The binder covered a largely hydrophobic surface on a condensation domain-containing protein from Alcaligenaceae, where several strands lie beside helices and polar groups line the rim. It was a 78-residue helical minibinder. All structures and outcomes here came from computational prediction, and real binding may differ.

Target sequence: LVAHCASGAQGVTPSDFPLAGLDRASLAALPIGAPVSQWEDIYPVTPMQAGMLFHSAWAQTEGEADEPAYVNQLCVDVQGLDEARFEAAWAAALARHAVLRTGFVQGAGAPLQWVAREVAAPFERRELPGADAAQLRALARQARQGGFDLSRPPLMRLLLVRTGADRHHFIWTHH

Starting binder sequence: GKYITAEELQEIFEIFMEALKEKGVDDESIQKVIKDFLKKAAKQEFSREQIVKFLSILKIFIDVFLYLKEEEEEEEEE

Predicted structure:
Amino acid sequence: LVAHCASGAQGVTPSDFPLAGLDRASLAALPIGAPVSQWEDIYPVTPMQAGMLFHSAWAQTEGEADEPAYVNQLCVDVQGLDEARFEAAWAAALARHAVLRTGFVQGAGAPLQWVAREVAAPFERRELPGADAAQLRALARQARQGGFDLSRPPLMRLLLVRTGADRHHFIWTHH
Amino acid sequence: GKYITAEELQEIFEIFMEALKEKGVDDESIQKVIKDFLKKAAKQEFSREQIVKFLSILKIFIDVFLYLKEEEEEEEEE
């Protein structure tokens, strides 16, 4: 048991993640902040993702991170929404869609994406009865400006704002 | 060429908008999101990969609302 636990990566082999192209030592050295039991998949980034990672690092270096590149938003108004069921629906979506559980890490030679088996839904609620459009735009802007630790999925924020008795504004911010 | 046209995207989005409207999502707010995306796509500001990513994100958004409806119906039937 001790010898089994002492390796840290003894339960993961290169064949578990064939698209990553890593030997055992490189796999064990990956700076993933989750136990190997949470590693669902690891594979190369796409060209778009490589560009995204470069621009994100460049913006932080230059102090131009007023609004980080490649952060997107969907903002909608909804009536008749059950807040608890909506939050549960997002938890179910995270379980169903691996893309929502994917983050990025620097491998030995190239950046990689990794998929966490489980993540907590990043759901936040706020009460702003009668909020006008300027208030809602300011919240959306703050959500975009908050940045993400790209190695720690989910790379998104879920903000549900109650604006009236049966009215909500939902702000989904994602990388 | 290899890009999906803005007209083809608009047809797909009209189907999505109707489904979301039936689930209580405000039609004007969804139309604004889709119109903004189509405007940028028409100017070729998005690569094909970015368009596919956006469609995947929109599909997930719709699945969340479909999940809500299915649970309400199951609870009423019990």

At the start, binder helix 3 made most of the contacts, laying Ile57, Ile60, Phe61, Val64, Phe65, Tyr67 and Leu68 against the target. Helix 2 and the loop before it met the target's strand around Val76 and Asp77. Each design below made one edit to the parent, meaning the best binder up to that point, and was compared with it.

## Design 1: Ile60 to His

Changing Ile60 to His, in binder helix 3, was predicted to impair binding severely. The isoleucine had rested against the target's His97, Leu100 and Trp172. With histidine, no reliable binding pose emerged, so new contacts could not be assigned. A polar ring probably suited this greasy site poorly.

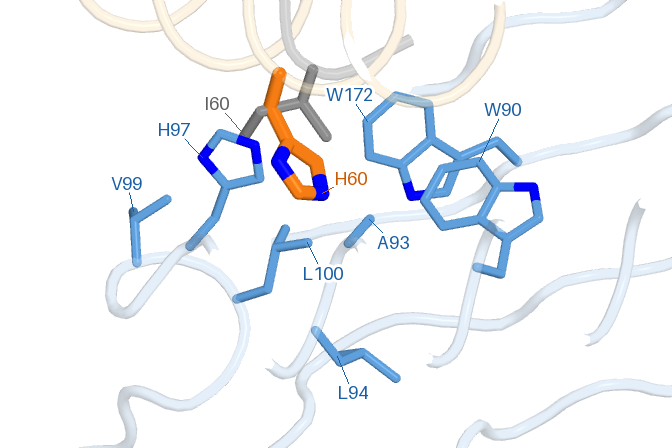
Ile60 to His, laid onto the parent's pose near the target's His97, Leu100 and Trp172, with the old side chain gray, the new one orange and target residues blue. Only one of the repeated predictions is pictured each time, with dashes for its possible hydrogen bonds; the discussion ignores those that don't recur across predictions.

## Design 2: Glu49 to Asn

With Glu49 to Asn, near the start of helix 3, the design was expected to be a weaker binder. Glutamate had hydrogen-bonded to the target's Thr46 and leaned on its Met48. The variant could not be placed with confidence, but asparagine, being shorter and uncharged, may have failed to keep those contacts.

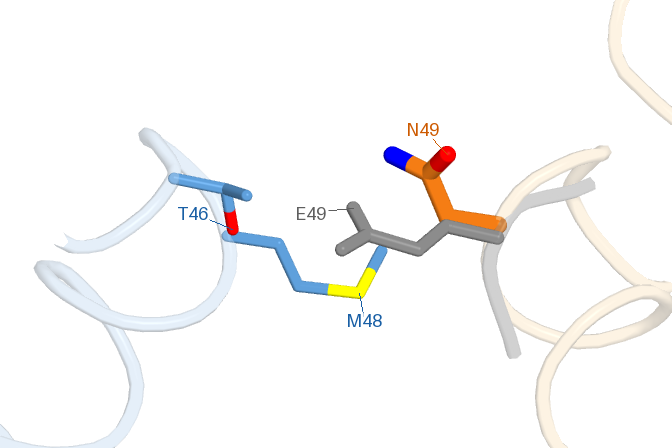
Glu49 to Asn, with the target's Thr46 and Met48.

## Design 3: Ser29 to Gln

The edit Ser29 to Gln, in helix 2, was predicted to impair binding. Serine had touched the target's Val76 and hydrogen-bonded to the backbone of its Asp77. Glutamine can also form hydrogen bonds, but was perhaps too long for so close an approach; its pose was too uncertain to tell.

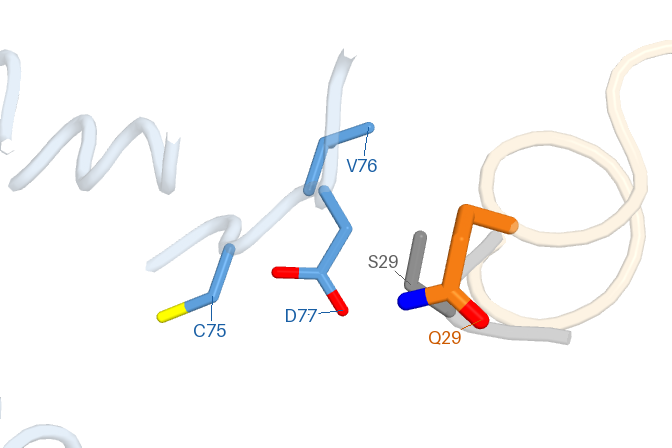
Ser29 to Gln, beside the target's Cys75, Val76 and Asp77.

## Design 4: Ile57 to Tyr

Ile57 to Tyr, in helix 3, was predicted to improve binding. Isoleucine had contacted the target's Trp172 and His174. Tyrosine kept both and also reached the target's Val99 and Leu100, while binder Val33 gained contact with the target's Leu74. The larger aromatic side chain apparently covered hydrophobic surface that isoleucine had left open. This design became the parent.

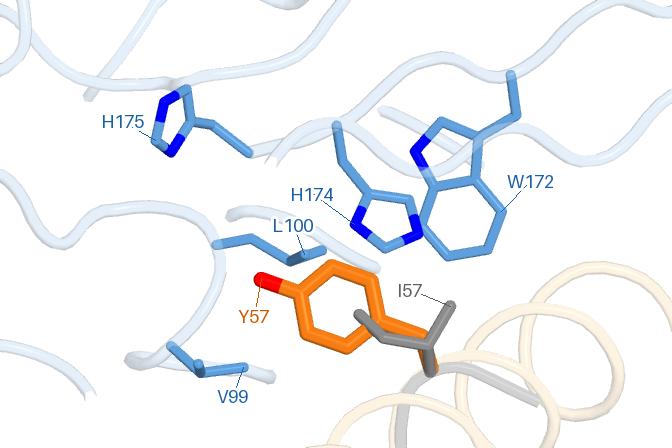
Ile57 to Tyr, among the target's Val99, Leu100, Trp172 and His174.

## Design 5: Ile60 to Lys

A much weaker binder was expected from Ile60 to Lys, in helix 3. Isoleucine's fit against the target's His97, Leu100 and Trp172 gave way to a complex with no dependable pose. Burying a charge is costly, and together with the histidine result this suggested that the site needed a nonpolar side chain.

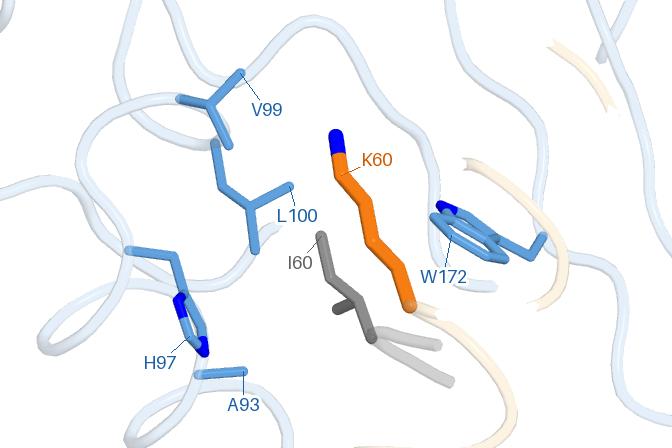
Ile60 to Lys, near the target's His97, Leu100 and Trp172.

## Design 6: Phe37 to Gln

Phe37 to Gln, in helix 2, was expected to give a much stronger binder. Phenylalanine had made no consistent target contact. Glutamine lay against the target's Leu74 and hydrogen-bonded to the backbone of its Gln73, plausibly because an amide can pair with exposed backbone groups as a phenyl ring cannot.

Binder Val33 also gained contact with the target's Val76. Meanwhile, binder Gly24 and Asp26 lost their backbone hydrogen bonds to the target's Gln79 and Asp77, and binder Val25 left the target's Val76. Those loop contacts thus seemed dispensable. The edit was carried forward alongside Tyr57.

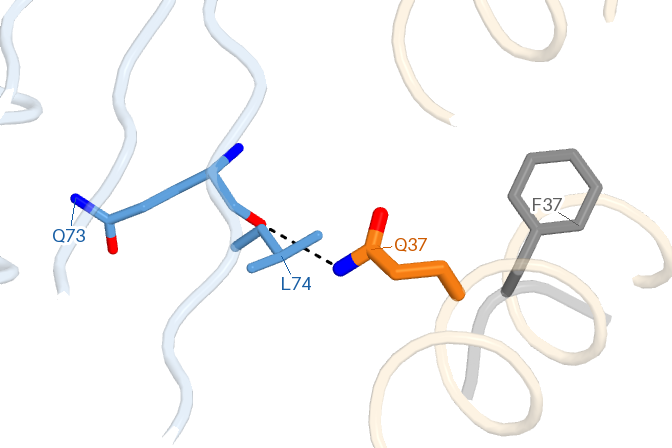
Phe37 to Gln, with the old binder laid onto the new pose beside the target's Gln73 and Leu74.

## Design 7: Leu68 to Met

Predicted binding was essentially unchanged by Leu68 to Met, in helix 3. Methionine preserved leucine's contacts with the target's Arg85, Phe86 and Ala89 and added one with its Leu81. Either hydrophobic side chain seemed to serve, and the extra contact brought no clear benefit. The parent kept leucine.

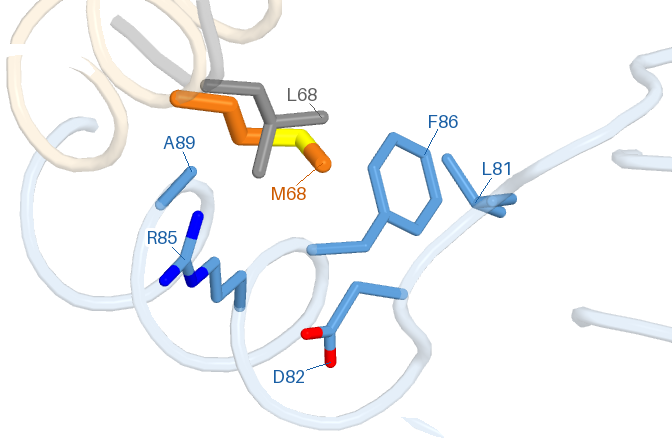
Leu68 to Met, near the target's Leu81, Arg85, Phe86 and Ala89.

## Design 8: Ser29 to Val

Replacing Ser29 with Val in helix 2 was predicted to impair binding. Serine's hydrogen bond to the backbone of the target's Asp77 disappeared, and valine only grazed that residue and the neighboring Val76. Since glutamine had also fared worse, the position probably called for a side chain both small and polar.

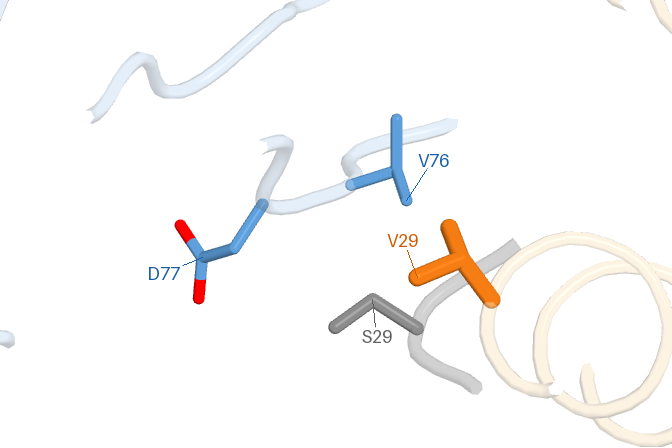
Ser29 to Val, beside the target's Val76 and Asp77.

## Design 9: Val64 to Ala

Val64 to Ala, in helix 3, was expected to make a far weaker binder. Alanine still touched the target's Phe86 and Trp90, as valine had, but the surrounding contacts shifted. Binder Ile60 gained the target's Trp90, and binder Phe65 gained its Val76 and Leu81. Binder Val33 lost the target's Leu74, while binder Gln37 and Glu49 lost hydrogen bonds to the backbone of the target's Gln73 and Met48. Removing two methyl groups may have left a gap that unsettled the wider fit.

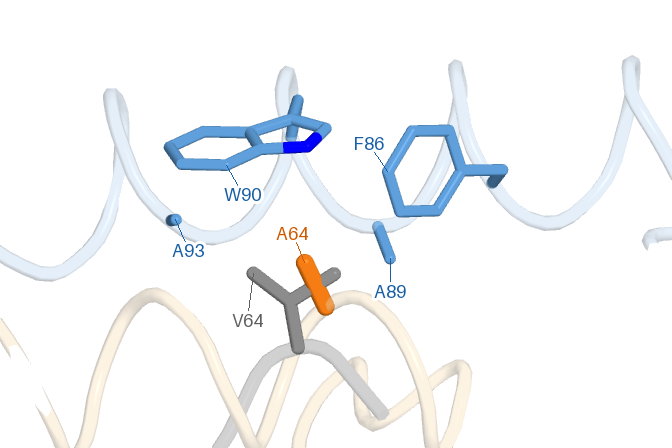
Val64 to Ala, facing the target's Phe86, Ala89, Trp90 and Ala93.

## Design 10: Ser47 to Ala

In the loop before helix 3, Ser47 to Ala was predicted to impair binding greatly. Neither residue held a lasting contact with the target, although binder Gln37 lost its hydrogen bond to the backbone of the target's Gln73. The effect was presumably indirect. A serine just ahead of a helix often caps it through its hydroxyl, which alanine lacks.

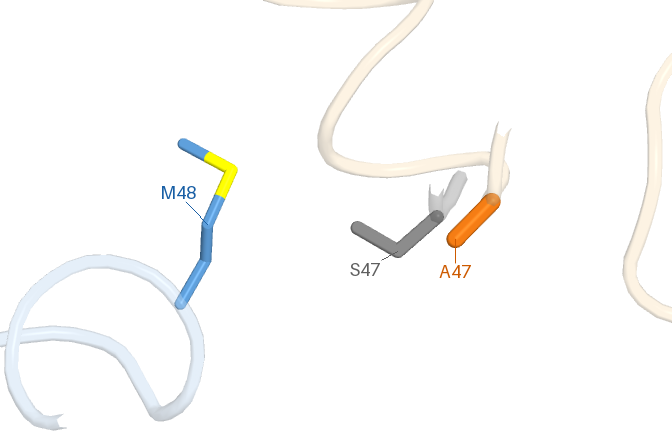
Ser47 to Ala, near the target's Met48.

## Design 11: Glu72 to Ala

The design carrying Glu72 to Ala, late in helix 3, was expected to be a weaker binder. Glutamate had only brushed the target's Arg85, and alanine made no regular contact. A negative charge near that arginine may have helped even without a firm salt bridge.

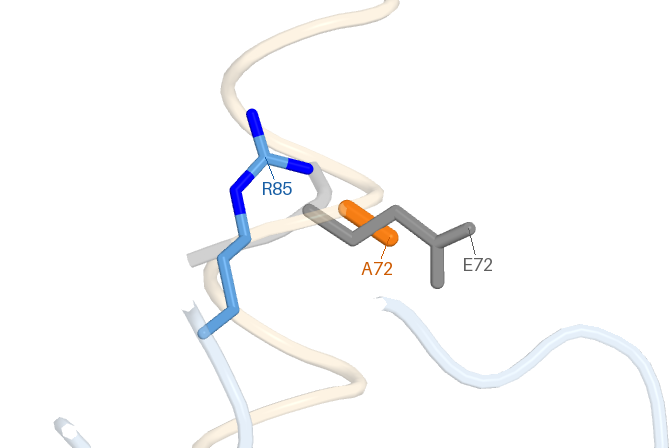
Glu72 to Ala, near the target's Arg85.

## Design 12: Ser47 to Thr

Ser47 to Thr, in the loop before helix 3, was predicted to impair binding. Like serine, threonine had no persistent target contact, so the interface offered no explanation. The setback was smaller than with alanine, consistent with a useful hydroxyl on a side chain whose added branch fitted the loop less well.

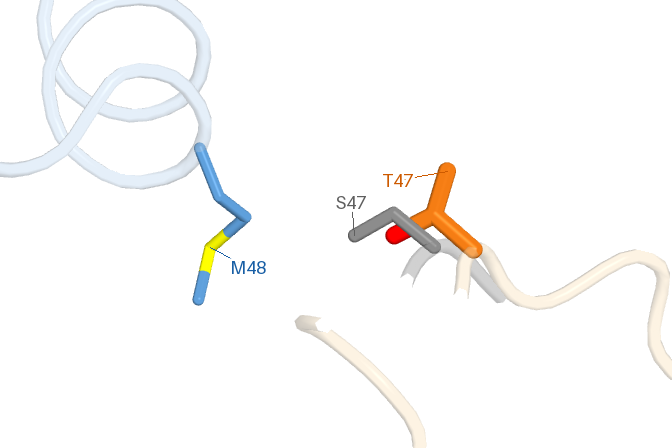
Ser47 to Thr, near the target's Met48.

## Design 13: Gln50 to Asn

A weaker binder was expected when Gln50, early in helix 3, was changed to Asn. Both side chains contacted the target's Met48, but farther along the helix, binder Tyr67 lost touch with the target's Ala92. Asparagine is shorter and less favorable in helices, and may have altered how this helix sat.

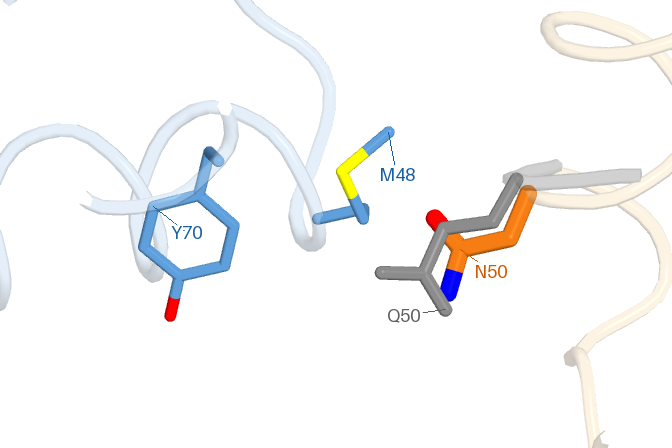
Gln50 to Asn, with the target's Met48 and Tyr70.

## Design 14: Phe46 to Met

Phe46 to Met, in the binder loop before helix 3, was predicted to improve binding. Neither side chain steadily engaged the target, so contacts did not account for the gain. Flexible methionine may have settled better within the binder itself. This design became the parent, retaining Gln37 and Tyr57.

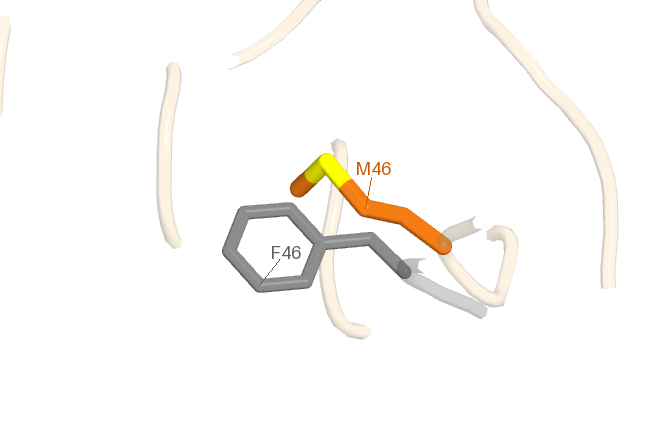
Phe46 to Met, with no target residue close enough to be drawn.

## Design 15: Ile12 to Asp

Changing Ile12 to Asp in helix 1 was expected to yield a much weaker binder. The position had no stable target contact before or after, and the only interface change was a new contact between binder Lys53 and the target's Met48. A charge in place of a hydrophobic side chain may have disrupted packing between the binder's own helices.

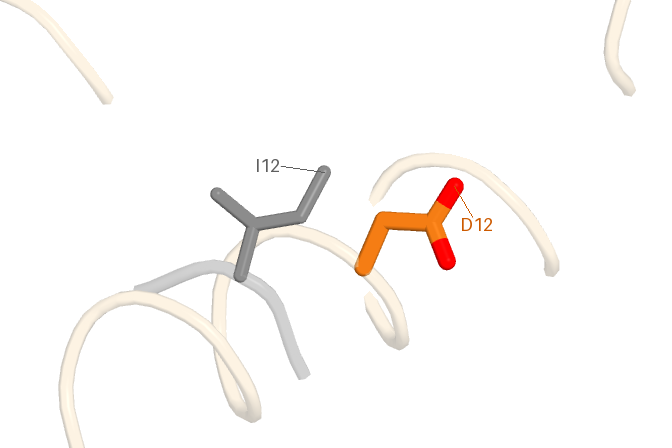
Ile12 to Asp, with the old binder laid onto the new pose and no target residue near enough to show.

## Design 16: Glu49 to Asp

Glu49 to Asp, early in helix 3, was predicted to impair binding. Glutamate had packed against the target's Thr46 and Met48, hydrogen-bonding to the former and to the backbone of the latter. Aspartate merely skimmed that methionine, and binder Gln50 lost contact with it too. Aspartate kept the charge yet fared worse, as asparagine had, which pointed to side-chain length as the shared problem.

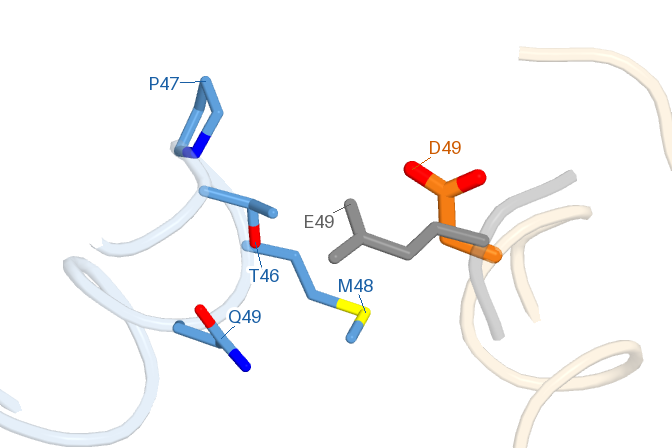
Glu49 to Asp, beside the target's Thr46, Pro47, Met48 and Gln49.

## The resulting binder

The best overall was design 14, combining Ile57 to Tyr, Phe37 to Gln and Phe46 to Met. It was expected to be a much stronger binder than the starting design, and its interface was modelled with confidence.

Final binder sequence: GKYITAEELQEIFEIFMEALKEKGVDDESIQKVIKDQLKKAAKQEMSREQIVKFLSYLKIFIDVFLYLKEEEEEEEEE

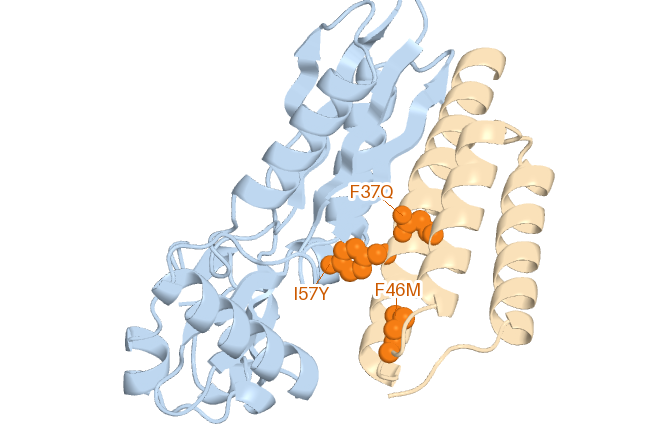
The whole final complex, with the target pale blue, the binder pale orange and the side chains that differ from the start as orange spheres.

## What the target wanted

The predictions favored a well-filled hydrophobic face on binder helix 3. Tyr57 and Ile60 covered the patch around the target's Leu100 and Trp172, Val64 met its Phe86 and Trp90, and leucine or methionine served at binder position 68. Binder Phe61, Phe65 and Tyr67 completed this face but were never varied.

At the rim, they favored polar side chains of the right length: a small Ser29 at the backbone of the target's Asp77, a long Glu49 reaching its Thr46, and glutamines at binder positions 37 and 50. Gln37 kept its packing on the target's Leu74 in the final model, though its hydrogen bond did not persist. Acidic binder residues suited the target's Arg85, with Glu75 forming a salt bridge and Glu72 nearby. Away from direct contact, binder Ile12, Met46 and Ser47 were preferred, probably for supporting the fold.

The changes to avoid, according to the predictions, were polar or charged side chains at binder positions 12 and 60, shorter ones at 49, 50 and 64, bulkier ones at 29, and loss of the hydroxyl at 47.